Designing a minibinder for glyceraldehyde 3-phosphate phosphatase

The target is glyceraldehyde 3-phosphate phosphatase from Sulfuracidifex.

Target sequence: MIEAVIFDLDGTLANTAMLHKKAWEIALKEMGEKPSFDITVLLGRKTLDIAKILVGEDKAETLASIKTDVYNTLVKEEAKPTECAREVVEGFKRSGTKVSVVTSSKRVSAEKVLDIISISPHFLVTNDDVEKGKPHPEPVIKALKSLGVSPDLSIGVGDTSYDILAYNAAGLSTSYLLKGEVPVDPSSLKGLKFTEISSLCQLLHVSKGI

Starting binder sequence: SVENMANAVLIAFDGDFEAALRFLEELLREYAGHPGFSRYLRAAREIVRERLEEYRQRRRRRRR

All structures and changes in binding described here are computed predictions, not measurements.

The first candidate is M5->S/Y31->W/F37->Y. In the starting binder, M5 on helix 1 rests against target A169 and G171, Y31 on helix 2 against P151, and F37 on helix 3 against P151, D152 and G171. The combination is predicted to be beneficial and becomes the baseline for the next comparisons. W31 spreads its larger ring across target K145, V149, S150 and P151, while S5 and Y37 hydrogen-bond to the target backbone at N168 and A170, respectively. Broader packing and the new bonds may both help, but their shares cannot be separated.

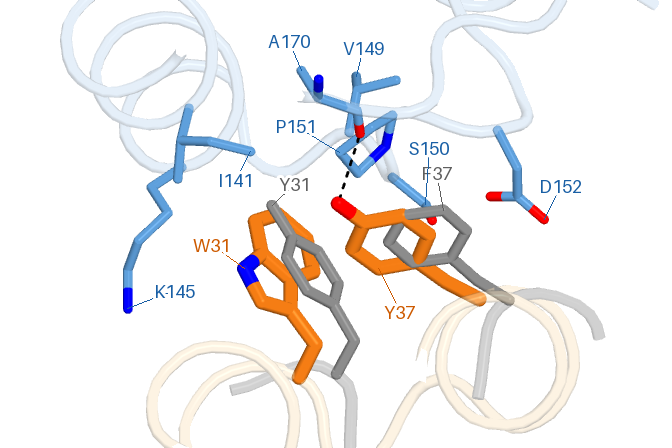
Y31->W and F37->Y near target K145, P151 and A170, with old side chains gray, new ones orange and target residues blue. Dashes in these pictures mark polar contacts in a single prediction; the text goes by what most predictions agree on, which may be fewer bonds.

F13->V replaces a helix 1 ring that lies against target H136. A large reduction in affinity is expected. Valine hardly reaches the histidine, and its branched shape is also less suited to a helix.

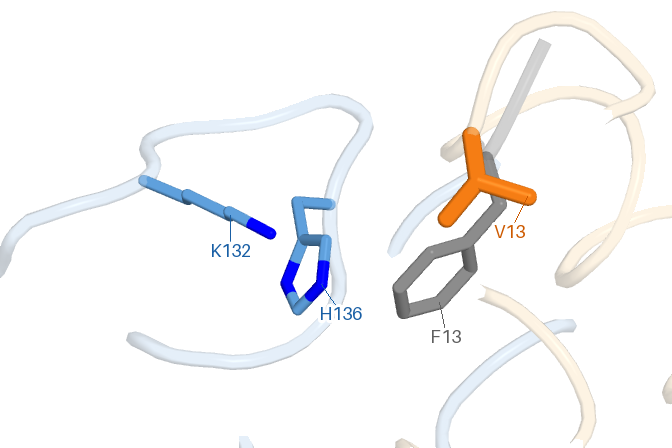
F13->V beside target K132 and H136.

Next comes A8->F/L27->Q/Y37->L. Binder A8 nestles among target L165, N168 and A169, L27 on helix 2 touches I141, and Y37 meets P151, D152 and A170. The set is predicted to be strongly deleterious, and no reliable complex emerges. Crowding at position 8, polarity at 27 and the lost hydroxyl at 37 are all possible causes.

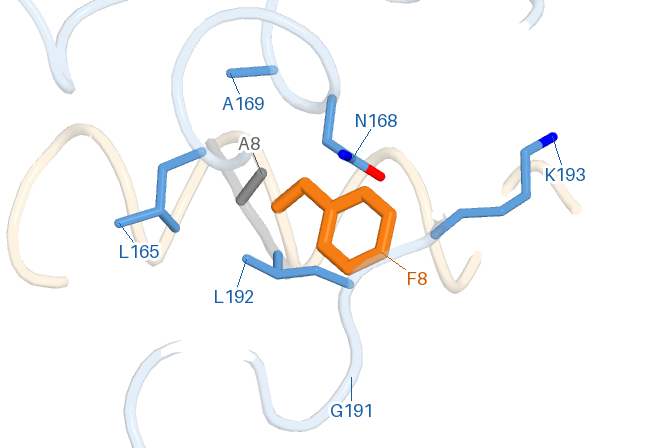
A8->F near target L165, N168 and A169.

I11->Q changes a helix 1 residue in contact with target L165. It is expected to reduce affinity. Glutamine keeps that contact and adds a hydrogen bond to the backbone of target K190, which apparently does not make up for a poorer hydrophobic match with the leucine.

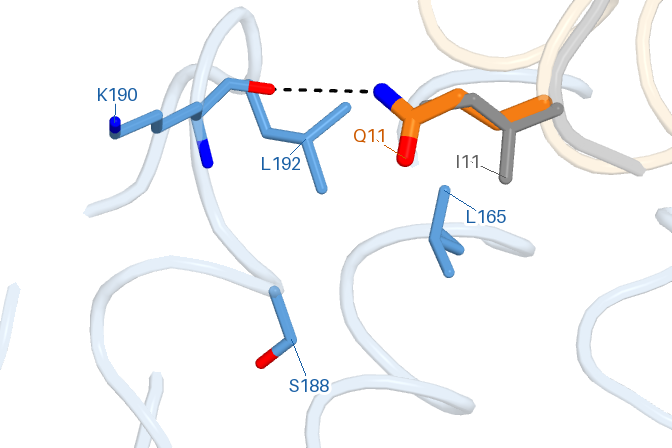
I11->Q with target L165, K190 and L192.

N4->Y/V9->I/A12->Q enlarges three residues on helix 1. Binder N4 hydrogen-bonds to the backbone of target G191 and touches L192 and K193, V9 meets A169, and A12 only grazes P135, H136 and P137. The predicted effect is highly deleterious. Q12 bonds to the target backbone at P135 and H136, but Y4 loses the bond to G191, binder A8 leaves target L165, and F13 leaves H136. The added bulk may shift the helix.

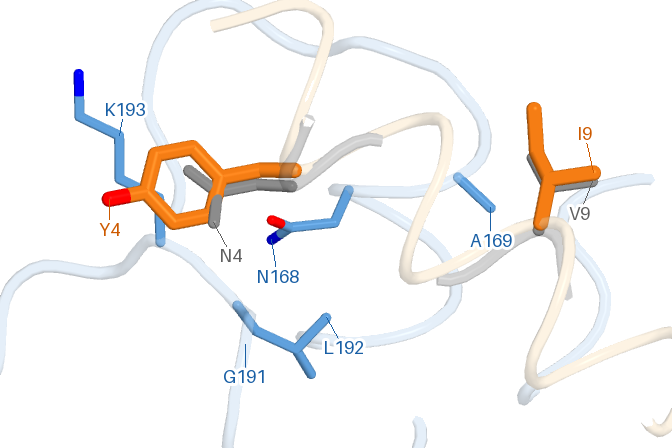
N4->Y and V9->I near target A169, G191, L192 and K193.

R60->G alters a residue late in helix 3 that has no lasting contact with the target. This mutation is predicted to be neutral and is not kept. Glycine makes no steady contact either, so the position probably matters little to the interface.

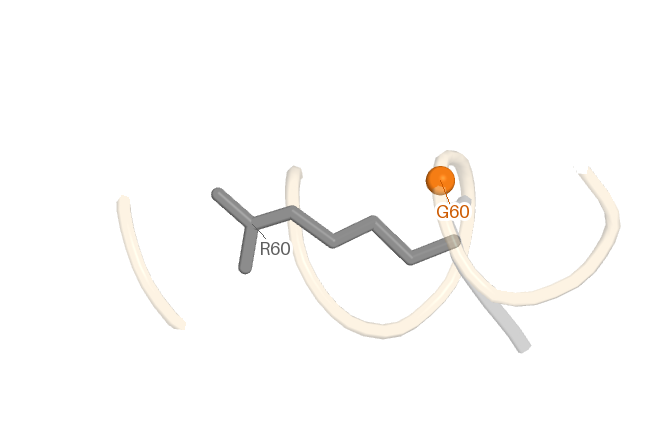
R60->G, with no target residue close enough to draw.

With F13->E, an acid takes the place of the binder ring on target H136. Affinity is expected to fall, though less than with valine. E13 forms a salt bridge with target K132 and a hydrogen bond to H136. These plausibly recover only part of what the ring provides, since a charged group must shed water to make them.

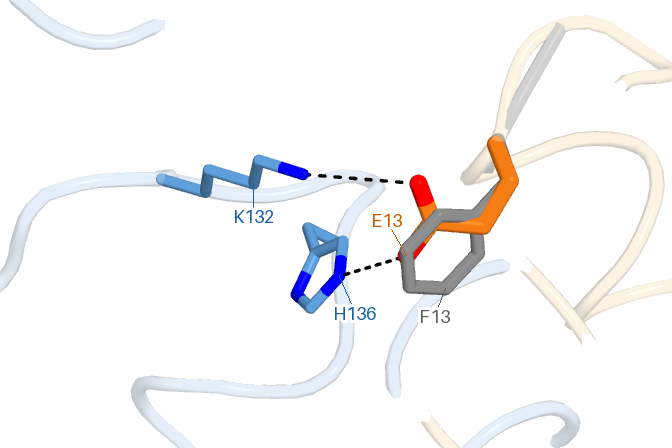
F13->E alongside target K132 and H136.

H34->N lies in the binder loop between helices 2 and 3, where histidine just brushes target S150. The prediction is a strongly deleterious change. N34 gains a hydrogen bond to S150, while binder Y37 loses contact with target D152. These small differences do not explain so large an effect.

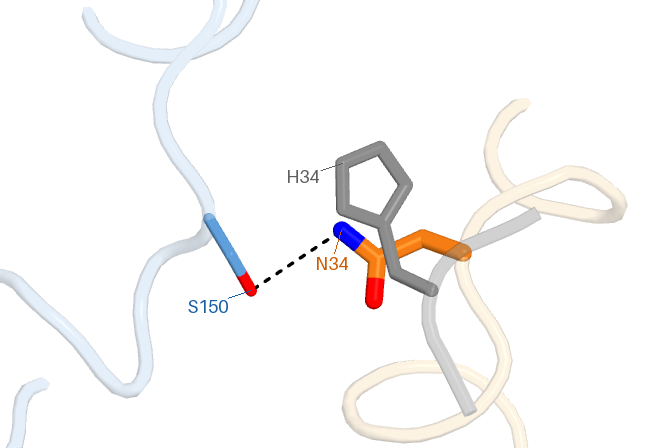
H34->N next to target S150.

In V9->P/Y37->F/Y40->E, the old binder residues touch target A169 (V9), P151, D152 and A170 (Y37), and G171 (Y40, on helix 3). The candidate is expected to reduce affinity sharply, and its placement on the target is uncertain. Proline can break helix 1, phenylalanine cannot bond to A170, and glutamate replaces a packing ring with a charge. Any of these could contribute.

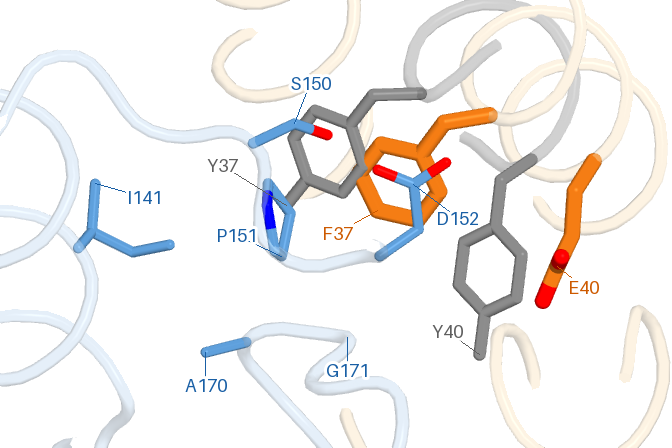
Y37->F and Y40->E near target P151, D152, A170 and G171.

N4->S/A12->K/L27->V changes the binder residues at target G191 to K193, P135 to P137, and I141, respectively. Together the mutations are predicted to be very deleterious, leaving no dependable binding geometry. Lysine may crowd the target loop, or valine may fall short of I141, but neither is tested alone.

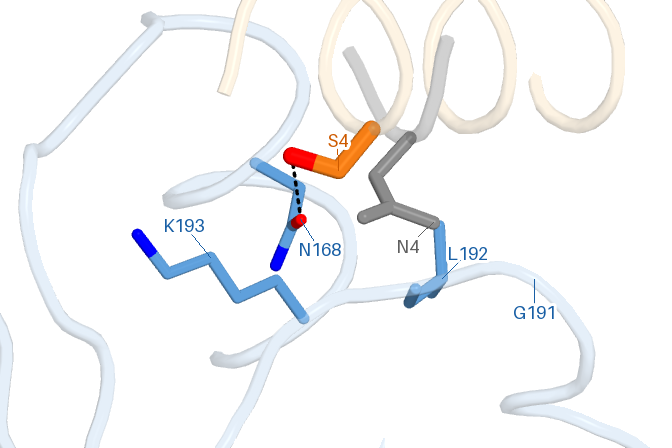
N4->S near target G191, L192 and K193.

A8->L enlarges only the binder methyl group that sits among target L165, N168 and A169. Expected affinity drops steeply. The binder no longer settles into a convincing position, which suggests that helix 1 lies too close to the target here to admit a large side chain.

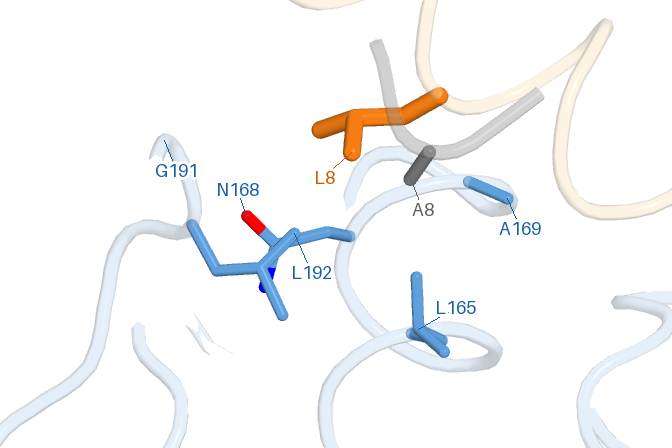
A8->L facing target L165, N168 and A169.

A8->V/E30->W/Y37->R changes the same alanine, along with binder E30, which lightly touches target K145, and Y37, which meets P151, D152 and A170. This candidate is predicted to be severely deleterious, with no trustworthy complex. The result fits a tight space at position 8, although the other mutations prevent a verdict on valine itself.

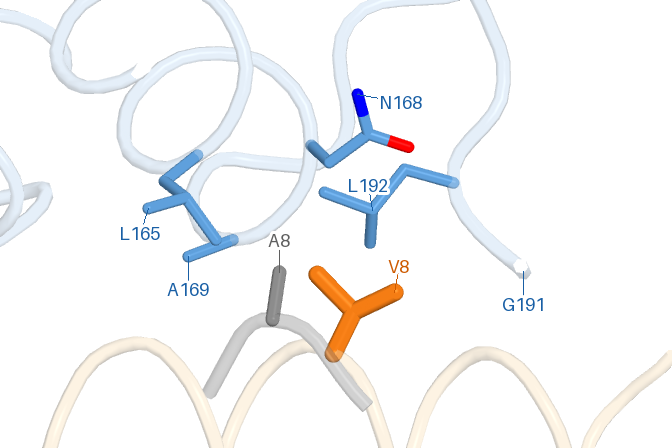
A8->V facing target L165, N168 and A169.

F13->Y/L27->A/E30->N acts on the binder residues facing target H136, I141 and K145, respectively. A major reduction in affinity is expected. Y13 still lies on H136 and the backbone of N30 hydrogen-bonds to K145, but A27 loses its hold on I141. Binder A8 and F23 also slip away from target L165 and H136. Lost hydrophobic packing is a plausible cause, though no single mutation can be blamed.

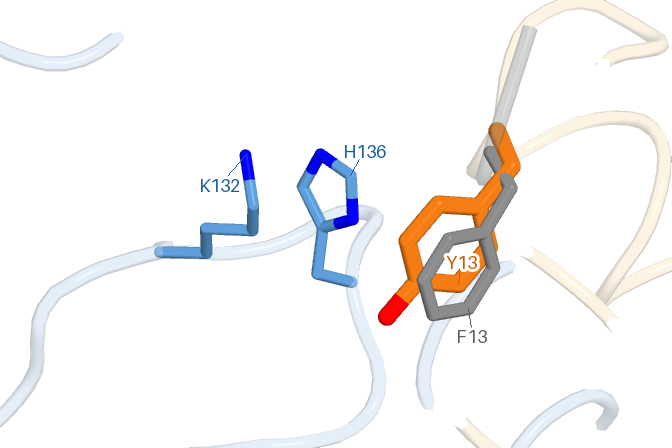
F13->Y beside target K132 and H136.

F23->V shrinks a helix 2 residue that covers target H136 and P137. It is predicted to be strongly deleterious, and the binder's placement becomes unreliable. An aromatic face packs well against proline and histidine rings, and valine probably lacks the reach and area to do the same.

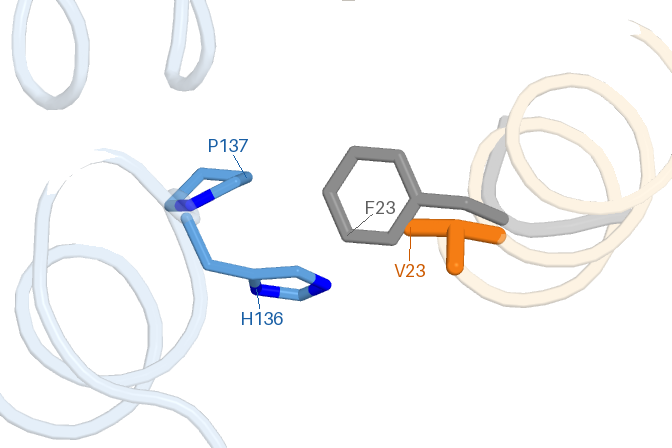
F23->V near target H136 and P137.

N7->A removes a helix 1 amide that hydrogen-bonds to the backbone of target G191. The mutation is expected to reduce affinity. A7 makes no persistent contact, binder N4 loses target L192, and A8 loses L165. The bond may therefore help position the whole helix.

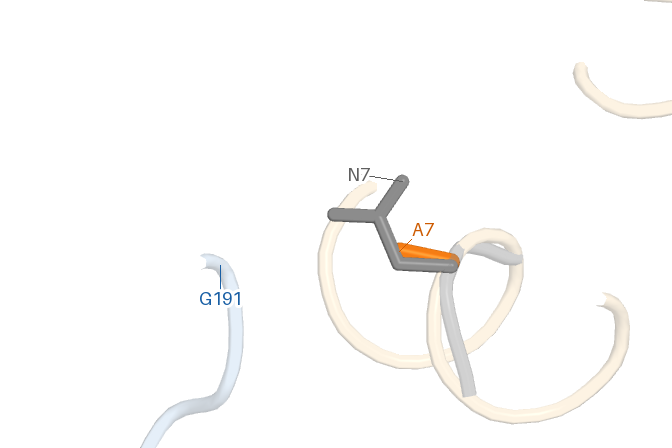
N7->A opposite target G191.

L27->E puts a charge where binder leucine meets target I141. The predicted outcome is heavily deleterious. E27 still touches I141 and gains a salt bridge with target K145, but holding a carboxylate against a hydrophobic side chain likely costs more than the bridge returns.

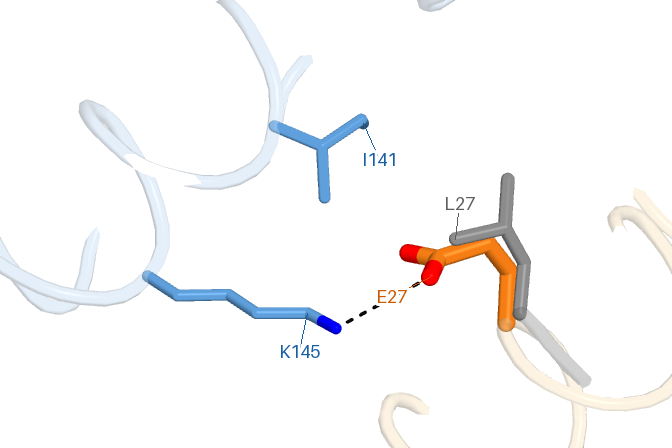
L27->E with target I141 and K145.

N4->A trims the binder residue that bonds to the backbone of target G191 and touches L192 and K193. This is expected to enhance affinity, and the candidate becomes the baseline. A4 gives up the bond but keeps both packing contacts, and binder N7 still bonds to G191. Alanine's strong preference for helices may outweigh the loss. Tyrosine and serine lack that advantage, though both appear here only alongside other mutations.

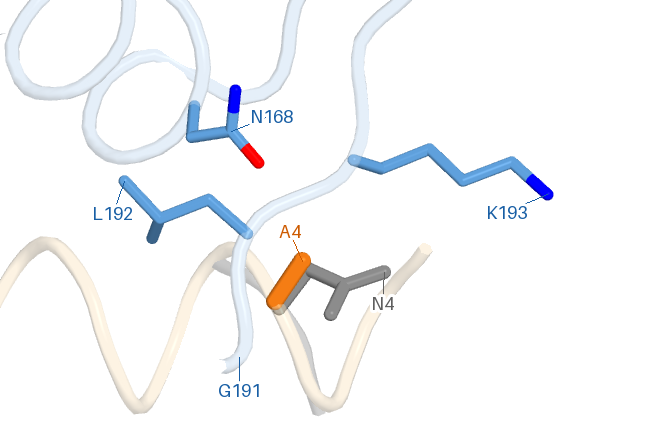
N4->A near target G191, L192 and K193.

The best design overall carries N4->A/M5->S/Y31->W/F37->Y. It is expected to enhance affinity greatly over the starting binder, and its interface is modelled with confidence.

Final binder sequence: SVEASANAVLIAFDGDFEAALRFLEELLREWAGHPGYSRYLRAAREIVRERLEEYRQRRRRRRR

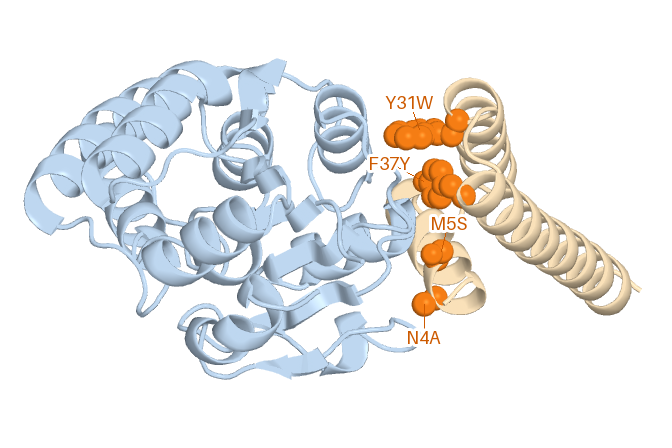
The final complex, with the target pale blue, the binder pale orange and the side chains that differ from the start as orange spheres.

For this target, the predictions favor a close-fitting helix 1, with alanine at binder position 8 against target L165, N168 and A169, and alanine at 4 against L192 and K193. They also favor a hydrophobic residue at 11 on target L165 and asparagine at 7 to bond with the backbone of G191. On helix 2, they favor an aromatic ring at 23 over target P137 and leucine at 27 on I141. Binder W31, covering target L144, K145 and V149 to P151, is supported only as a group with S5 and Y37, which bond to the target backbone.

Binder F13 and H34 are best retained, even though neither is a steady contact in the final model, whereas position 60 appears tolerant. The predictions argue against adding bulk at position 8, shrinking the rings at 13 and 23, and trading hydrophobic packing at 11, 13 or 27 for a new hydrogen bond or salt bridge.